# A minibinder for an Ancylobacter phage tail assembly protein

A phenylalanine in a target loop was the most distinctive residue of this site, lying beside a helical surface of aliphatic and charged side chains. The target was a phage tail assembly protein from Ancylobacter, possibly a single domain of it, and the binder had 63 residues.

Target sequence: MTTITFSRSTTAFGEEVQEVELREPTGAEIRRIGLPFMSLPSGAIDFDMDRVAQYAVLLAKPALTPMAVDKLGGGDLIRLAVGLAPFFGDSTIPPTS

Starting binder: SEEEEEEKIEELKEVIEIYAEVIKEDSEDEGISEEEIKKKVKKMLKEQPGLSEDLIDKALKLT

Predicted starting complex, target first:
């Protein structure tokens, strides 16, 4: 469970929303939507913003709509994307001991 | 107002389409019925705060 706070509110169902909680997606949902990010040859992470938006609509509480996500600025979209990352087991680099 | 309700129903139809696609793919073997898909979507939407069951039912009826 991850809380995302936007820099400014968006609107869904006639209500202002500035903060959502994201539930963890199920394996079935991940198989349908796919990973919201990919590693680039440089080692950088590139987010698939279409998939990020689909996860936001699917997982957010209170509910977001595609329109509500479309109204978010780039910074808030990145906040959503980063908030999703822990759900995908981004522990590929174990702690050094 | 009636106009605000219509906008909410349109927003719900968009969300329903996304939820339904995820459920539809999850049931690859069975050819899940449209009625069963809508029943599962309704269950998911009822967990959301601020969405009345009446609005959910109206939106599902139109999809």
């Amino acid at each position: 469970m991850t809380t995302i706070t936007f820099s400014r509110s968006t609107t869904a169902f006639g209500e202002e929303v500035q903060e959502v909680e994201l539930r963890e997606p199920t394996g079935a949902e991940i198989r349908r939507i796919g990973l919201p990010f990919m590693s680039l040859p440089s080692g950088a992470i590139d987010f698939d913003m279409d998939r990020v938006a689909q996860y936001a609509v699917l997982l957010a509480k209170p509910a977001l709509t595609p329109m509500a996500v479309d109204k978010l600025g780039g910074g808030d979209l990145i906040r959503l994307a980063v908030g999703l990352a822990p759900f995908f087991g981004d522990s590929t680099i174990p702690p050094t001991s | 107002s009636e106009e605000e309700e219509e906008e909410k129903i349109e927003e719900l139809k968009e969300v329903i389409e996304i939820y339904a696609e995820v459920i539809k793919e999850d049931s690859e073997d069975e050819g899940i019925s449209e009625e069963e898909i809508k029943k599962k979507v309704k269950k998911m939407l009822k967990e959301q705060p601020g969405l009345s069951e009446d609005l959910i039912d109206k939106a599902l009826k139109l999809t």

All structures and binding changes were computed, and none was checked by measurement. Each variant was built from and compared with the reference, the best design up to that point.

## Along helix 1

E11→R and E21→Q were tried together in the binder's first helix. E11 had touched target F13 and T65, with a hydrogen bond to the F13 backbone, while E21 had a salt bridge and a backbone hydrogen bond to target R32. The variant was predicted to bind about as tightly as the reference and was not kept. R11 added contact with target M67 and Q21 still lay against target R32, but the polar bonds were gone, suggesting they were dispensable or compensated.

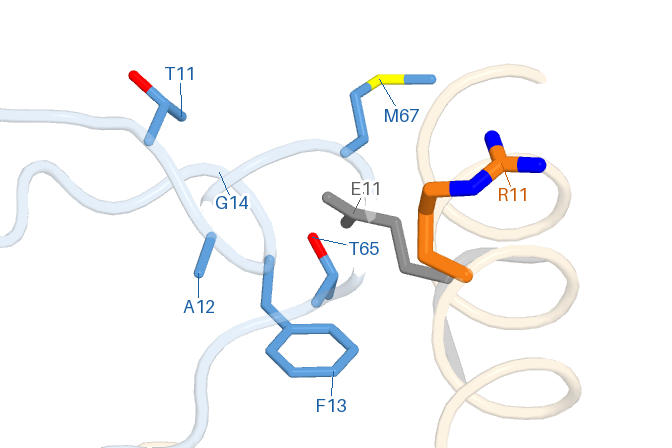
E11→R near target F13, T65 and M67, with the old side chain gray, the new one orange and target residues blue. The close-ups each come from a single predicted structure, whose polar contacts are dashed; only those that persist from model to model count as bonds in the text.

V22→P replaced a valine that rested on target E29, R32 and L58. Against the reference, this variant won on predicted affinity and took its place. P22 retained target E29 and R32, while binder I18 picked up target L58. Proline usually disturbs helices, but its compact ring may have helped this one settle against the target.

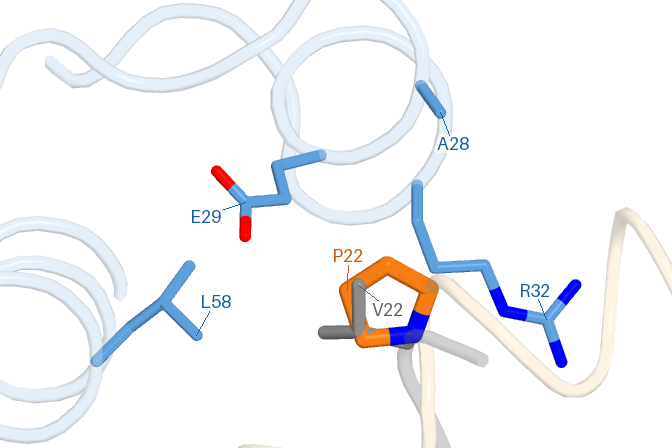
V22→P near target E29, R32 and L58.

P22→Y put an aromatic ring where proline had met target E29 and R32. The prediction marked it a loser for binding, and proline stayed. Y22 reached target R32, I33 and L58 and hydrogen-bonded to target Q54, but binder V15 lost target V57 and binder I18 traded target L58 for P66. The bulk probably shifted the helix.

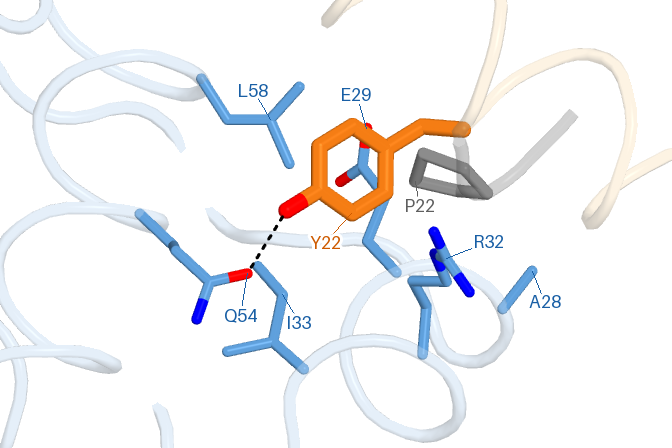
P22→Y near target E29, R32, I33, Q54 and L58.

## The binder loop and its neighbors

I18→Y was paired with Q48→N. I18 had covered target V57 and L58, while Q48, in the binder loop, touched target K61 and A63 and hydrogen-bonded to the backbone of target A60 and A63. Given both mutations, the model expected greatly diminished binding, and they were dropped. Y18 met target Q54, V57 and P66, and N48 held only target A63. Binder E21 also lost its salt bridge, and binder P49 lost target K61. Crowding at 18, shorter reach at 48, or both could have been responsible.

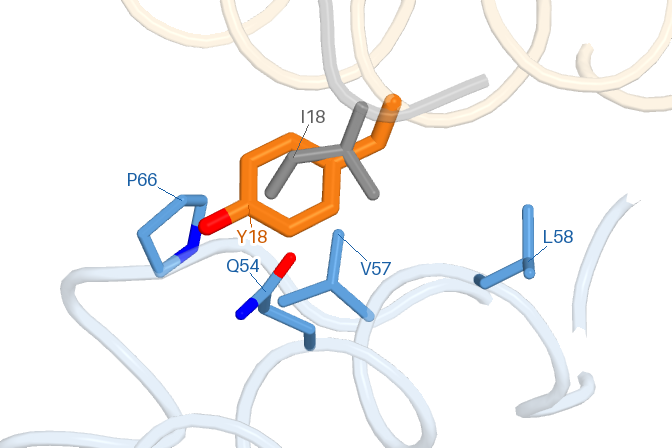
I18→Y near target Q54, V57, L58 and P66.

P49→Y changed the loop proline that sat against target K61 and P62. With the reference as the baseline, it sharply lowered predicted affinity and was discarded. The variant could not be placed reliably on the target, so its contacts were unknown. Proline's restraint on the loop backbone may have mattered.

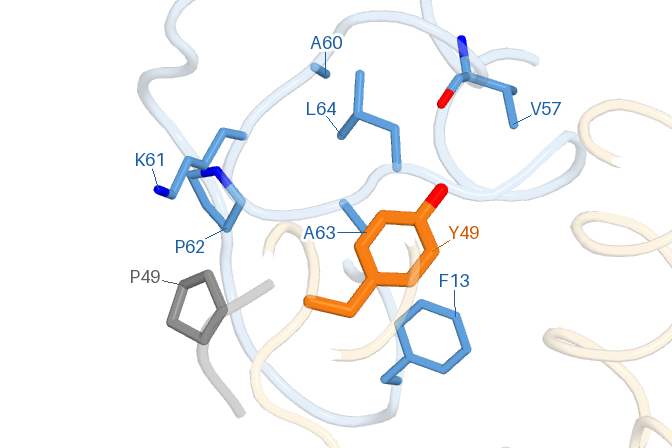
P49→Y laid onto the earlier design's pose, near target K61, P62 and A63.

P49→V tried a smaller replacement at that same contact with target K61 and P62. It made predicted binding weaker, so P49 remained. V49 faced target F13 and A63 instead, and binder Q48 lost target K61 and its hydrogen bond to target A63. Together, the substitutions suggested that proline held the loop in register.

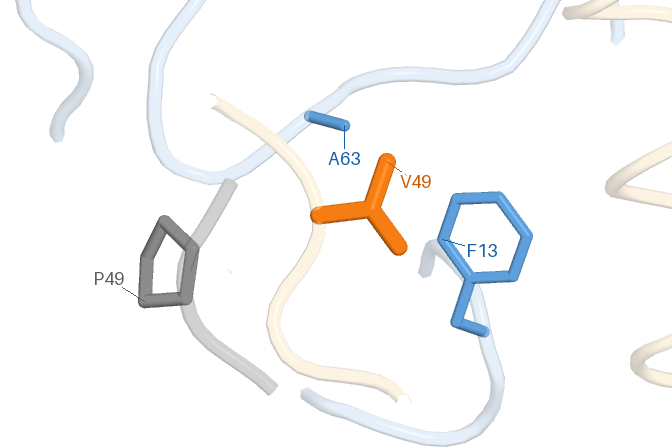
P49→V near target F13 and A63, with the old binder laid onto the new pose.

E28→K in helix 1 and G50→N in the loop changed residues with no steady target contact. The resulting complex was predicted to bind more tightly and became the reference. K28 still made no steady contact, whereas N50 lay against target P62 and A63 and hydrogen-bonded to the A63 backbone. Binder E11 let go of target F13. An extra amide anchor for the loop was a plausible explanation, although the charge reversal at 28 could have contributed.

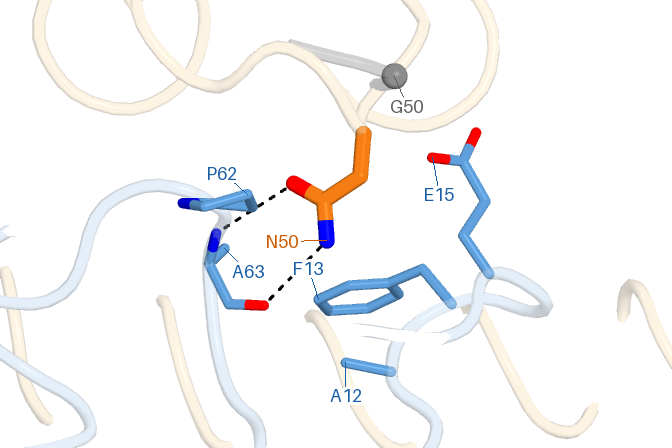
G50→N near target F13, P62 and A63.

## The rim of the interface

E21→G removed the side chain that formed a salt bridge with target R32. Against the reference, it tied on predicted affinity and was not adopted. G21 only grazed that arginine. Exposed salt bridges often contribute little because water competes for both charges, which may have applied here.

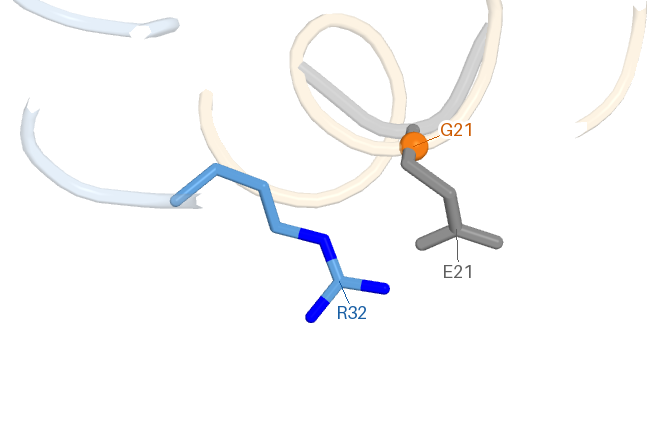
E21→G beside target R32.

K8→Q altered a lysine lying against target F13. The prediction rated it neutral for binding, and the reference stood. Q8 kept the contact, so the positive charge appeared unnecessary.

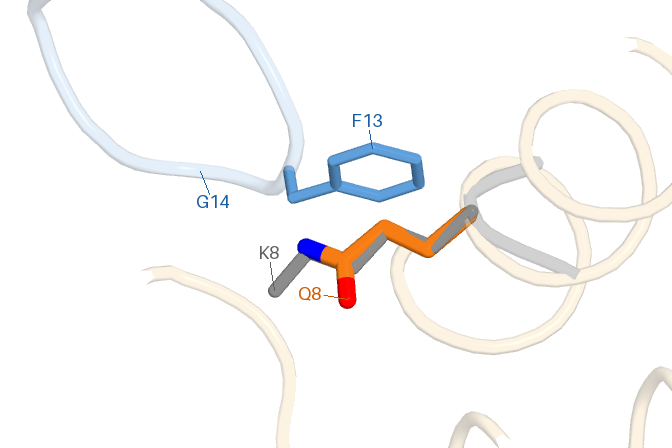
K8→Q near target F13 and G14.

D26→V came with E47→D in helix 2. D26 had touched target A28, and E47 had only brushed target K61. Given this pair, the model expected essentially unaltered binding, and neither was kept. V26 stayed on target A28, and D47 formed a salt bridge with target K61, perhaps too exposed to add much.

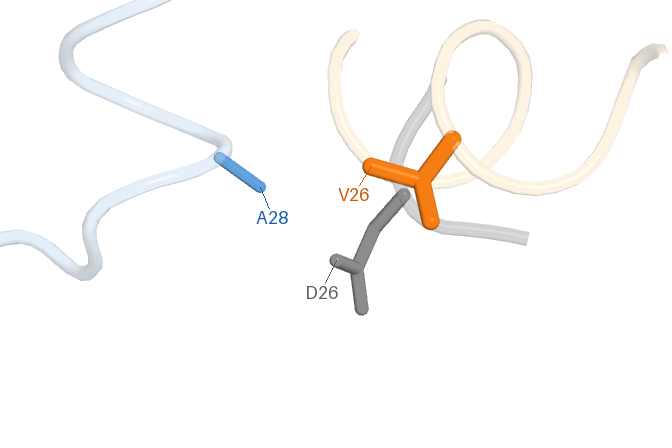
D26→V beside target A28.

## Around target F13

L12→F was combined with E47→D. L12 had nestled against target F13, with E47 just within reach of target K61. Relative to the reference, the pair greatly lowered predicted affinity and was dropped. F12 still met target F13, binder V15 joined it, and D47 again paired with target K61. Since D47 had been tolerated alongside V26, crowding by F12 was the likelier cause, though it was not tested alone.

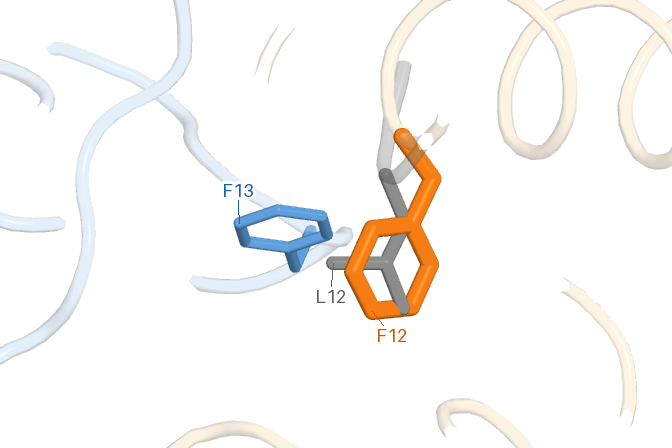
L12→F beside target F13.

E21→Y and L51→W replaced the salt-bridge partner of target R32 and a loop leucine touching target F13. They made predicted binding much weaker and were not retained. Y21 lay on target R32 and hydrogen-bonded to its backbone, while W51 touched target F13 and A63. Binder E11 and V15 gained contact with target F13, but binder D26 lost target A28. Either large ring may have displaced the binder, despite the added contacts.

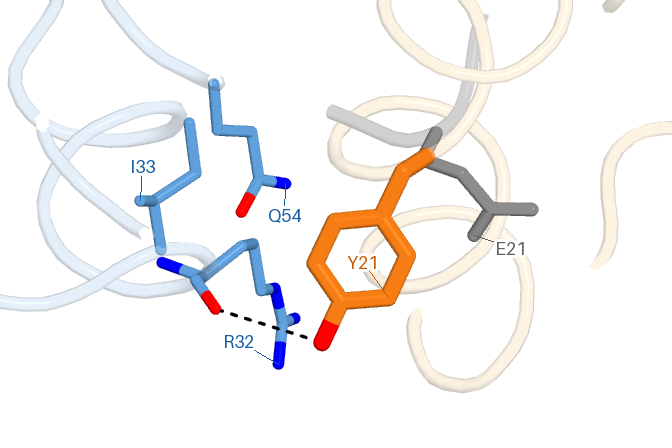
E21→Y near target R32, I33 and Q54.

K8→N was tried with S27→F. K8 had touched target F13, while S27 had no steady partner on the target. This complex was predicted to bind more tightly than the reference and replaced it. N8 remained on target F13, and F27 made no steady contact. The contacts did not explain the gain, and neither mutation could be credited separately.

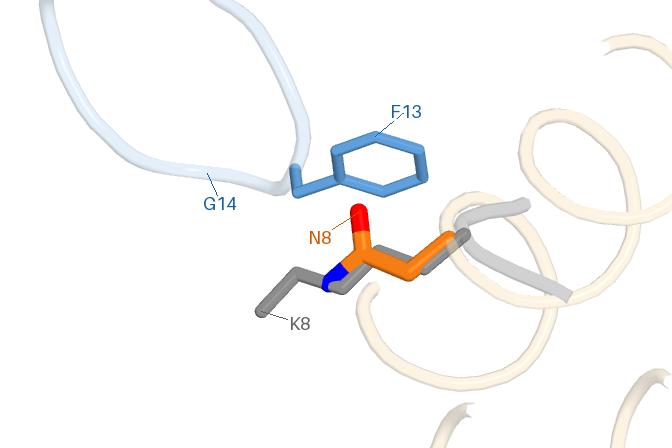
K8→N near target F13 and G14.

## Peripheral positions

D26→L exchanged the aspartate beside target A28 for a hydrophobic residue. It tied with the reference on predicted affinity, so D26 stayed. L26 kept the same contact. As with valine, added hydrophobicity seemed to offer little against so small a partner.

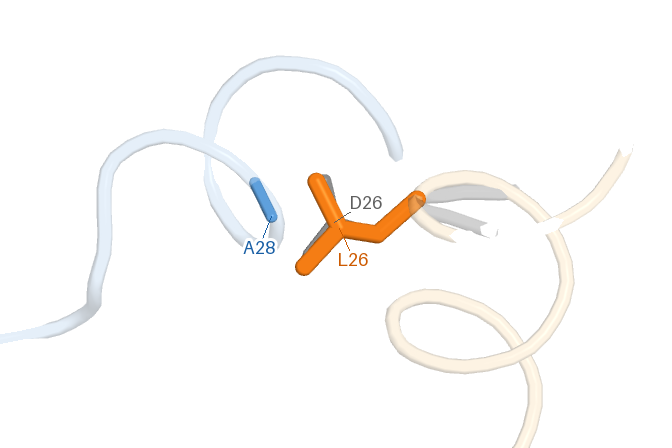
D26→L beside target A28.

E21→G was tested on the updated reference, where E21 still formed its salt bridge with target R32. It again came out neutral for predicted binding and was left out. G21 scarcely reached the arginine, supporting the idea that this ion pair was optional.

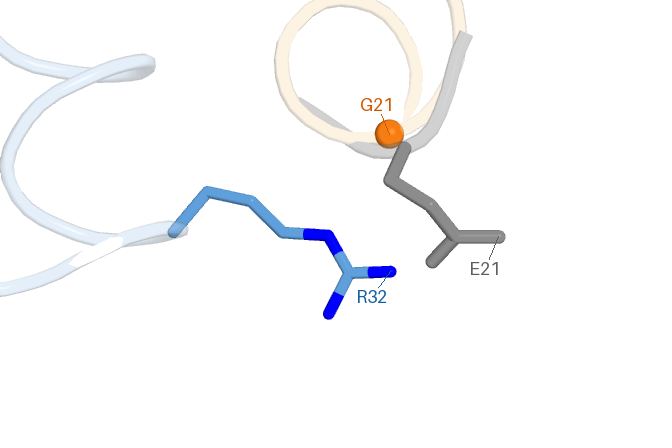
E21→G beside target R32 in the updated background.

I9→V in helix 1 and E35→A in helix 2 shortened side chains with no steady target contact. Given these mutations, the model expected little change in binding, and the reference was retained. Both positions stayed off the interface, which probably explained the tie, although binder L51 gained contact with target A63.

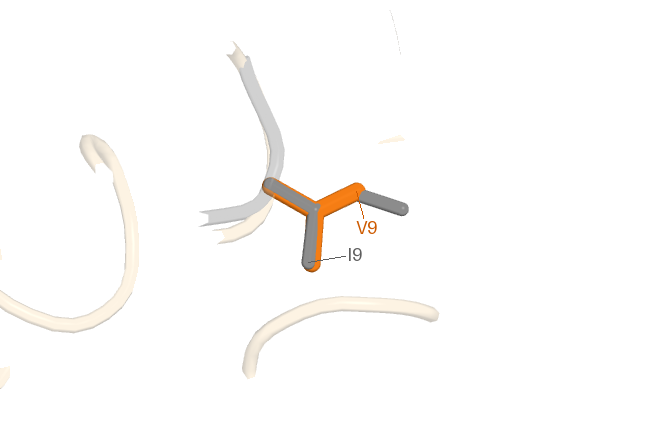
I9→V, with no target residue close enough to be drawn.

## The whole interface

The best design carried K8→N, V22→P, S27→F, E28→K and G50→N. It was predicted to bind far more strongly than the starting binder, with a confidently modelled interface.

Final binder: SEEEEEENIEELKEVIEIYAEPIKEDFKDEGISEEEIKKKVKKMLKEQPNLSEDLIDKALKLT

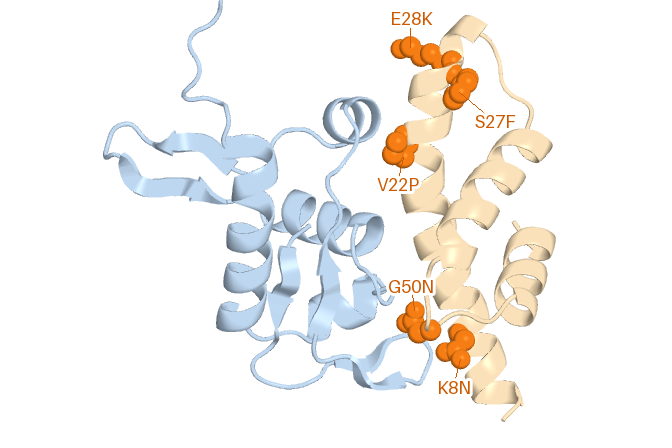
The final complex, with the target pale blue, the binder pale orange and side chains that differ from the start as orange spheres.

The predictions favored moderately sized aliphatic side chains at the center: binder L12 and L51 against target F13, and binder V15 and I18 against target V57, with binder Y19 covering target L58. A compact proline at binder position 22 suited target E29 and R32. In the binder loop, they favored a rigid P49 between the amides Q48 and N50, which hydrogen-bonded to the target backbone at A60 and A63.

The rim was more forgiving at binder positions 8, 21 and 26, and salt bridges to target R32 or K61 brought no clear predicted benefit. F27 and K28 arrived in favorable pairs, with their own roles unresolved. The predictions argued against replacing P49 and against adding aromatic bulk at the interface: every variant with a new aromatic ring at binder position 12, 18, 21, 22, 49 or 51 was expected to bind more weakly, although only 22 and 49 were tested that way alone.